# Tuning an antibody against a Streptomyces acyl carrier protein

The target is an acyl carrier protein, or possibly one domain of it, from an unclassified Streptomyces. Proteins of this family hold growing chains during fatty acid and polyketide synthesis.

Target sequence: MTAQTAIDELIGRFARNSGRGTAPTEFADSEALVADLGFDSLDLVEFLAQIEEAWGFTIPDEDFTLDTFATVGAVRTYINARI

The binder is an antibody Fv, and it starts as: VH: EVQLVESGGGLIQPGGSLRLSCVVSGFTISDYIVSWIRQAPGKGLEWVSVITRSGRTFYADSVKGRFTISRDSSQNTLYLQMNSLRAEDTAVYYCARYQYRLVAWGQGTLVTVSS VL: DIQMTQSPSPLSASVGDRVTITCQASQDIFRLLNWYQQKPGKAPKLLIHDATSLQAGVPSRFSGSGSGTDFTFTISSLQPEDIATYYCQQGKGFERTFGGGTKVEIK

Predicted complex (target, then binder):
Amino acid sequence: MTAQTAIDELIGRFARNSGRGTAPTEFADSEALVADLGFDSLDLVEFLAQIEEAWGFTIPDEDFTLDTFATVGAVRTYINARI
Amino acid sequence: EVQLVESGGGLIQPGGSLRLSCVVSGFTISDYIVSWIRQAPGKGLEWVSVITRSGRTFYADSVKGRFTISRDSSQNTLYLQMNSLRAEDTAVYYCARYQYRLVAWGQGTLVTVSS
Amino acid sequence: DIQMTQSPSPLSASVGDRVTITCQASQDIFRLLNWYQQKPGKAPKLLIHDATSLQAGVPSRFSGSGSGTDFTFTISSLQPEDIATYYCQQGKGFERTFGGGTKVEIK
Repeated sequence: MTAQTAIDELIGRFARNSGRGTAPTEFADSEALVADLGFDSLDLVEFLAQIEEAWGFTIPDEDFTLDTFATVGAVRTYINARI
Repeated sequence: EVQLVESGGGLIQPGGSLRLSCVVSGFTISDYIVSWIRQAPGKGLEWVSVITRSGRTFYADSVKGRFTISRDSSQNTLYLQMNSLRAEDTAVYYCARYQYRLVAWGQGTLVTVSS
Repeated sequence: DIQMTQSPSPLSASVGDRVTITCQASQDIFRLLNWYQQKPGKAPKLLIHDATSLQAGVPSRFSGSGSGTDFTFTISSLQPEDIATYYCQQGKGFERTFGGGTKVEIK
């Protein structure tokens, strides 16, 4: 599984909070995690924990913010810089 | 069946300490975000603390420095260590599990802080 | 921190009435607003998440609407078993602030 595909799968796991059982499998870089994809504060915390598990790095406290992970593009950039 | 059972509440004097426990069953505690929420008698709900899957912790300003959330995965138990208790900490304390817009609650345990 | 202002409190109504409760956030929380029901002596129960989405098993007489800062919870026809206190909760900030609650009573 490519890094891009694995990142999209993780995002899709959380974007499936509608209760309909279907979610997008591809995301534009510009999509906001909160405003566009419906992440709440606990979704974000769990999402970041799963990133740490999946790629084996630790997100420092100063990066553990909505600003760092505001969009899909920011998430992709952050992960790709560290693998 | 998912269950959360709080215990450890009681009567304590101001300045005292208590440790609350929440024993969970039907899930592994370290696989979910778990939290404490409290409700003063006759008052509304107030979020208190949360611990994430990775073990990061967050606290309401009203309890920072006095309360500590922790868990023991081997005993499937969430804890709230409450120090320097004040009258305003009097409340029913609930533990809760969060899973993608689903919230499971315990029944609560009463803490009374009074002279 | 995000403040949540809930009204009215309390609220008296008759069986069969349409009941409306409002909640206002101090900043834009998009649709990240939950509604809870708490019956006397019981733990809170989540009824609605993300402003409008009904939890499974929740009767269809309950509904939610709104986005941004202004949200509404409605019971279309009040039943005796709906006597409870209702809380909104914002889900955007880590504090996940609750509103002050609306106690619904029968006239």

The site centers on a helical stretch from Ser41 to Glu53 and its neighboring loops. It mixes acidic residues, including Asp40, Asp43, Glu52 and Asp61, with hydrophobic ones such as Val34, Leu42, Val45 and Phe64.

Binder residues are marked HC (heavy chain) or LC (light chain), unmarked residues are the target's, and numbering runs sequentially along each chain. Each step modifies the best design so far, the baseline. All structures and binding effects here are computed, and none has been tested experimentally.

## The light chain's CDR3 at Ser41

The first step is LC Lys92Trp, replacing a lysine that only grazes Ser41. Here is the call: predicted binding is sharply down. The model cannot place this variant reliably, so no contacts explain the drop.

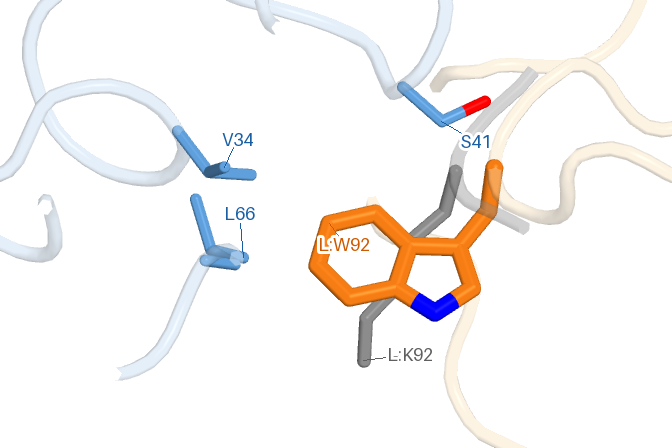
LC Lys92Trp near Val34, Ser41 and Leu66, with the old side chain gray, the new one orange and target residues blue. Dashes in these pictures mark polar contacts in a single prediction; the discussion ignores those that don't recur across predictions.

Next comes LC Gly91Ser/Lys92Trp, which also replaces a glycine whose backbone hydrogen-bonds to Ser41. The pair renders the binder more potent in the prediction and becomes the baseline. LC Ser91 keeps those bonds and LC Trp92 packs against Val34 and Leu66, while HC Arg53 gives up its salt bridges to Glu46 and Glu53. Since the tryptophan fares badly alone, the less flexible serine may shape the loop so the ring can reach this hydrophobic patch.

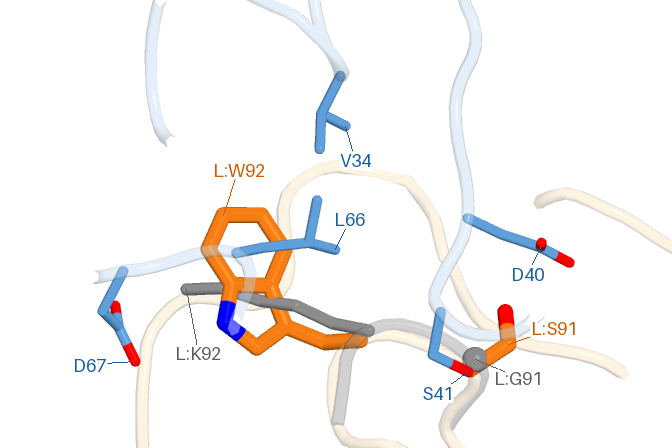
LC Gly91Ser/Lys92Trp near Val34, Ser41 and Leu66, with the old binder laid onto the new pose.

## The heavy chain at Arg16 and Leu42

HC Tyr100Ile removes a tyrosine that lies against Arg16 and hydrogen-bonds to it. When introduced, it is predicted to impair binding severely. The isoleucine touches Phe14 instead, and neighboring HC Arg101 loses its hydrogen bond to the Gly38 backbone. An aromatic ring with a hydroxyl probably suits the arginine better than an aliphatic group does.

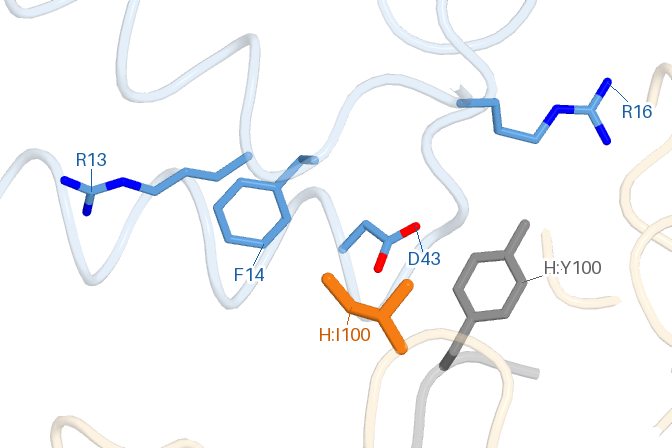
HC Tyr100Ile with Arg13, Phe14, Arg16 and Asp43.

HC Ile33Val trims one carbon from a side chain resting on Leu42. This binder should bind far less avidly than the baseline. The valine contacts Glu46 instead of Leu42, suggesting that the extra reach matters for covering the leucine.

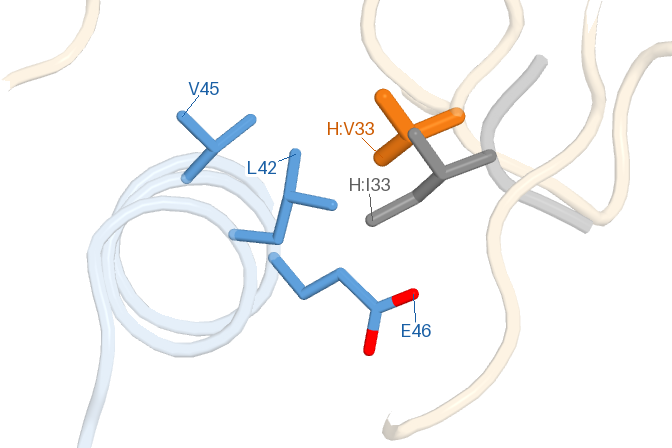
HC Ile33Val beside Leu42, Val45 and Glu46.

## Around Ser41 and the acidic patches

LC Ser91Arg puts a long, charged side chain where the backbone bonds to Ser41. The call is that predicted binding falls steeply. No dependable pose emerges, but arginine may simply be too large here, even with Asp40 nearby.

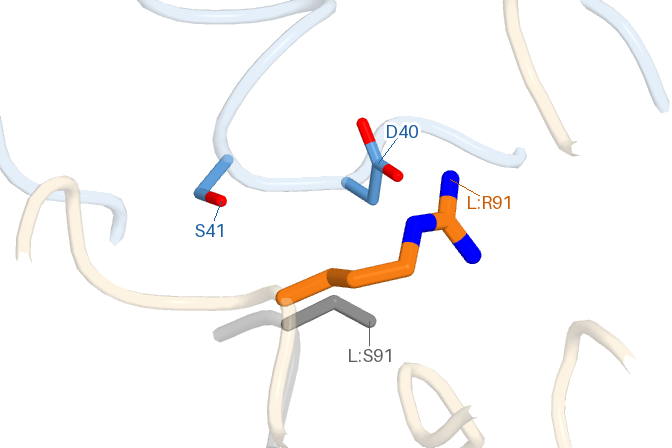
LC Ser91Arg near Asp40 and Ser41, laid onto the earlier design's pose.

HC Arg56Gly with LC Arg96Gln replaces two arginines. The first forms salt bridges with Glu52 and Asp61, bonds to the Ile59 backbone and packs on Phe64. The second pairs with Asp40, bonds to Ser41 and touches Leu42. Together the swaps render the modeled binder much less potent, and its placement is uncertain. Losing positive charge against an acidic surface is a plausible cause, though the two effects cannot be separated.

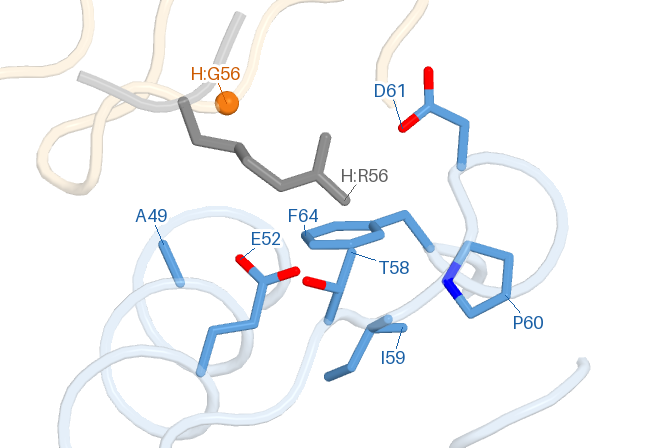
HC Arg56Gly near Glu52, Ile59, Asp61 and Phe64, laid onto the earlier design's pose.

LC Phe94Pro changes a residue that now only brushes Ser41, Val45 and Phe64. It has essentially no effect on predicted binding, so the baseline stays. Proline still skims Ser41 and Phe64, and the phenyl ring was apparently contributing little.

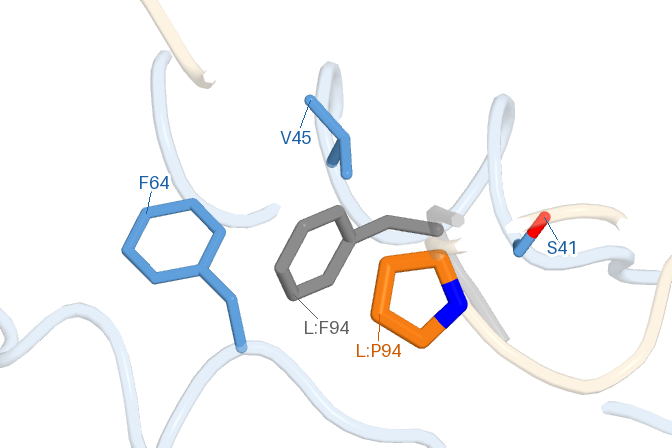
LC Phe94Pro with Ser41, Val45 and Phe64.

LC Leu32Met/Phe94Asp alters that same loosely placed ring and a leucine packed against Val34 and Asp40. The variant should bind much less avidly than the baseline. It has no trustworthy pose. Aspartate adds negative charge near an acidic target, but methionine could also be responsible.

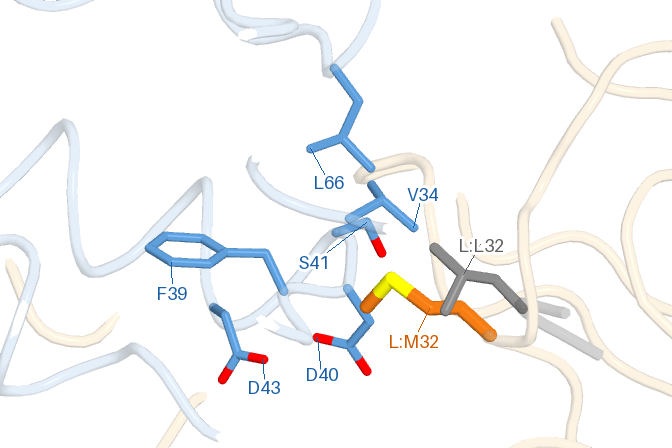
LC Leu32Met near Val34, Phe39 and Asp40, laid onto the earlier design's pose.

HC Arg56Tyr with LC Ser91Gly replaces the arginine bridging Glu52 and Asp61 and restores the original glycine beside Ser41. The predicted call: binding is far down. The glycine keeps its backbone bonds. The tyrosine packs on Val45, Ala49 and Phe64 and hydrogen-bonds to Glu52, but forms no salt bridges. Those lost bridges may matter, as may the loss of the serine next to LC Trp92.

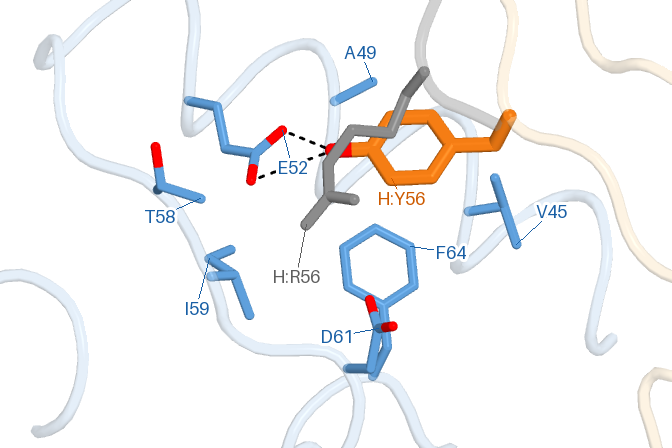
HC Arg56Tyr among Val45, Ala49, Glu52, Asp61 and Phe64.

## The edges of the central helix

HC Tyr98Asn with LC Phe94Tyr removes a ring from Leu42 and adds a hydroxyl to the ring skirting Val45. The combination is predicted to render the binder far less potent. With no reliable pose, uncovering Leu42 is only one possible explanation.

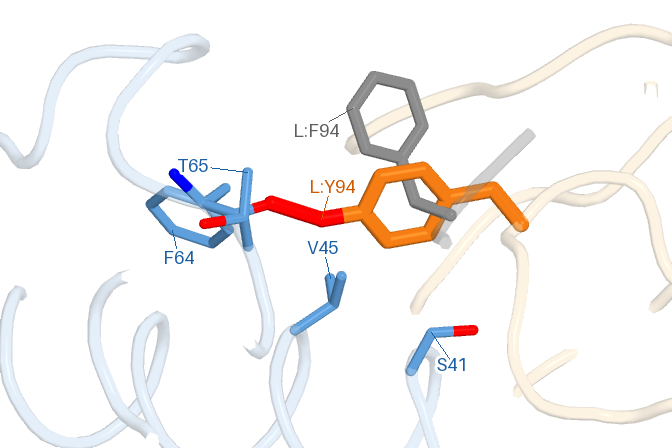
LC Phe94Tyr near Ser41, Val45, Phe64 and Thr65.

HC Arg56Gly/Tyr100Arg takes away both the bridges to Glu52 and Asp61 and the tyrosine on Arg16. In the model, introducing it greatly impairs binding and leaves the pose unresolved. Either swap could hurt, since glycine cannot reach the acids and the new arginine may repel Arg16.

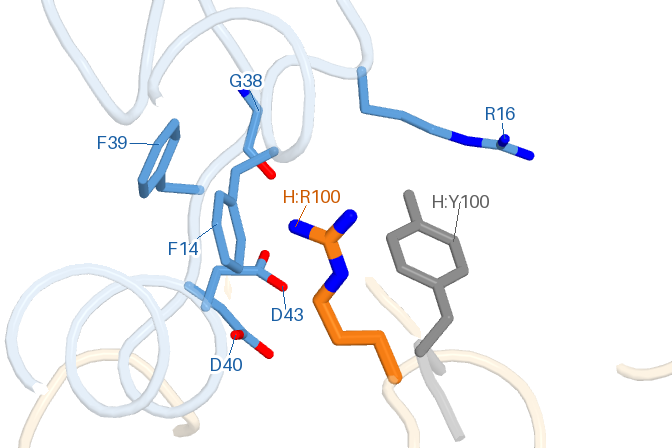
HC Tyr100Arg near Phe14, Arg16 and Asp43, laid onto the earlier design's pose.

LC Phe94Val returns to the ring that makes only glancing contact with Ser41, Val45 and Phe64. This binder should bind more avidly than the baseline, and it takes over that role. The valine packs against Val45. A compact, branched side chain seems to fit there more snugly than phenylalanine or proline.

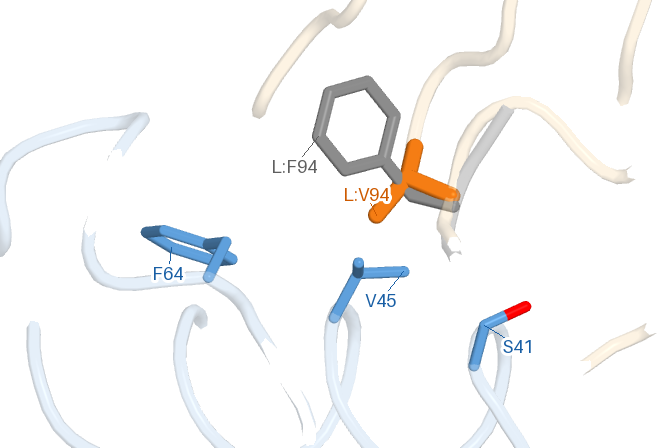
LC Phe94Val with Ser41, Val45 and Phe64.

## The charged contacts and their neighbors

HC Arg56Tyr now comes alone, replacing the arginine that engages Glu52, Ile59, Asp61 and Phe64. Here the call is a large drop in predicted binding. Tyrosine again finds Val45, Ala49, Phe64 and Glu52, while HC Phe58 loses contact with Asp61 and Phe64. The swap is costly by itself, probably because new packing cannot replace two salt bridges and a backbone hydrogen bond.

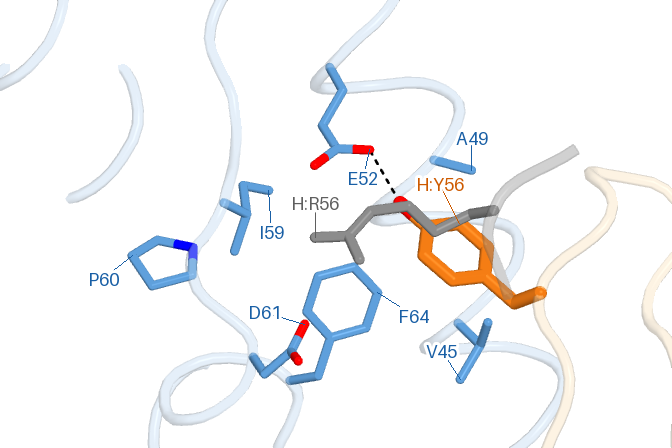
HC Arg56Tyr with Val45, Glu52, Ile59, Asp61 and Phe64.

HC Arg53Lys/Arg101Glu changes one arginine that contacts Glu46 and another that bridges Asp40 and Asp43 and bonds to the Gly38 backbone. The swaps render the binder less potent in the model. The lysine preserves the Glu46 contacts, whereas the glutamate sits close to the like-charged Asp40. The charge reversal is the likelier cause, though it is not tested alone.

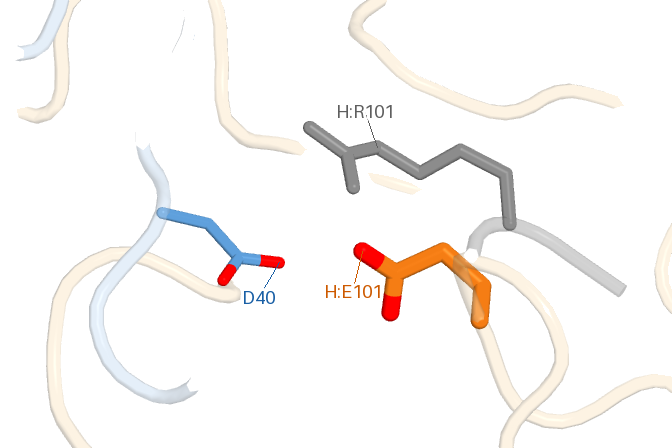
HC Arg101Glu beside Asp40, with the old binder laid onto the new pose.

LC Gly93Ala adds a methyl group where the backbone hydrogen-bonds to Ser41. Its introduction leaves predicted binding about the same, and it is not kept. The bond survives, as one might expect for a main-chain contact.

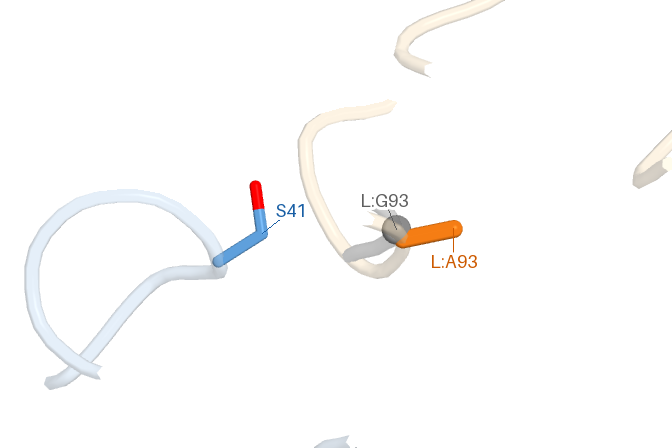
LC Gly93Ala beside Ser41.

LC Phe30Val/Arg96Leu replaces a ring on Val34 and Ala35 and the arginine touching Asp40, Ser41 and Leu42. The result should bind far less avidly than the baseline. Valine keeps both of the ring's partners, but leucine keeps only Leu42. That points to the lost salt bridge and hydrogen bond, without proving it.

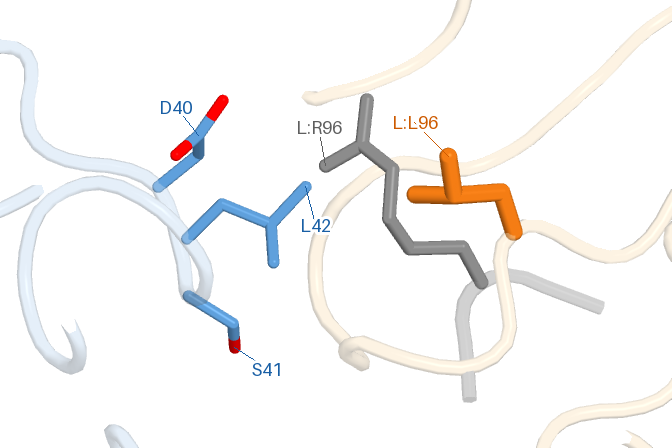
LC Arg96Leu with Asp40, Ser41 and Leu42.

## The flanks near Phe64 and Val34

HC Phe58Leu with LC Phe30His changes two rings, the first on Val45, Asp61 and Phe64, the second on Val34 and Ala35. The call: predicted binding is roughly flat, and the baseline stands. Leucine retains all three partners and histidine retains Val34, so neither position appears to need phenylalanine specifically.

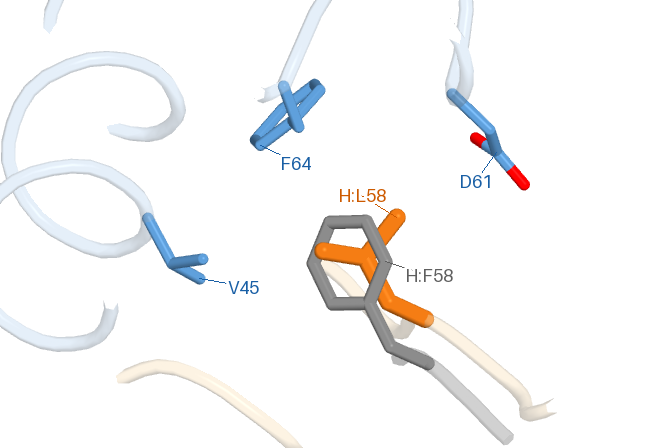
HC Phe58Leu with Val45, Asp61 and Phe64.

LC Leu32Lys puts a positive charge in place of the leucine on Val34 and Asp40. It renders the modeled binder much less potent. The lysine still touches Asp40 and bonds to the Gly38 backbone, but it leaves Val34 and approaches Arg16, while HC Arg101 loses its own Gly38 bond. Repulsion and lost packing probably outweigh the new contact.

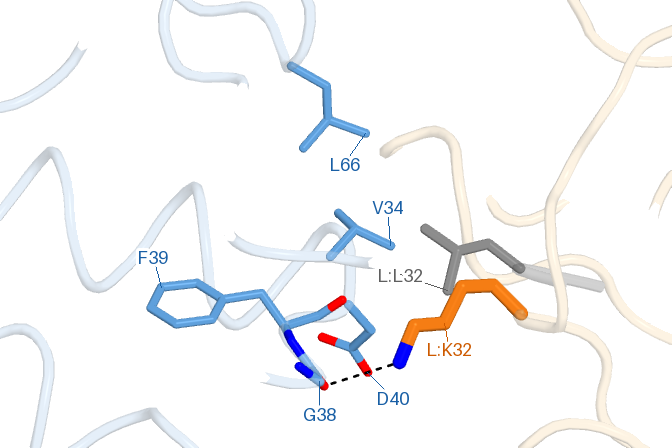
LC Leu32Lys near Val34, Gly38 and Asp40.

## The whole interface

The best design carries LC Gly91Ser/Lys92Trp/Phe94Val with an unchanged heavy chain. It is predicted to bind far better than the starting antibody, and its interface is modeled with confidence.

Final sequences: VH: EVQLVESGGGLIQPGGSLRLSCVVSGFTISDYIVSWIRQAPGKGLEWVSVITRSGRTFYADSVKGRFTISRDSSQNTLYLQMNSLRAEDTAVYYCARYQYRLVAWGQGTLVTVSS VL: DIQMTQSPSPLSASVGDRVTITCQASQDIFRLLNWYQQKPGKAPKLLIHDATSLQAGVPSRFSGSGSGTDFTFTISSLQPEDIATYYCQQSWGVERTFGGGTKVEIK

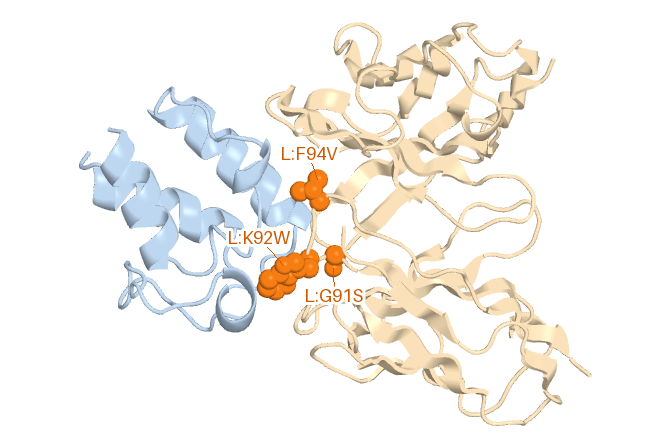
The final complex, with the target pale blue, the binder pale orange and side chains that differ from the start as orange spheres.

The predictions favor arginines placed directly against the target's acids: HC Arg56 at Glu52 and Asp61 and, on evidence from paired swaps, HC Arg101 at Asp40 and Asp43 and LC Arg96 at Asp40. Between these patches they favor well-fitted hydrophobic side chains, with HC Ile33 and probably HC Tyr98 on Leu42, LC Val94 on Val45, and LC Leu32 on Val34. LC Trp92 covers Val34 and Leu66 but helps only alongside LC Ser91, whose backbone joins that of LC Gly93 in holding Ser41. HC Tyr100 suits Arg16, while HC 58, LC 30 and LC 93 tolerate modest changes.

The models argue against removing the bridging arginines, shortening HC Ile33, or putting a bulky charged residue at LC 91. They also disfavor negative charge facing Asp40 and added positive charge near Arg16, even on a target this acidic.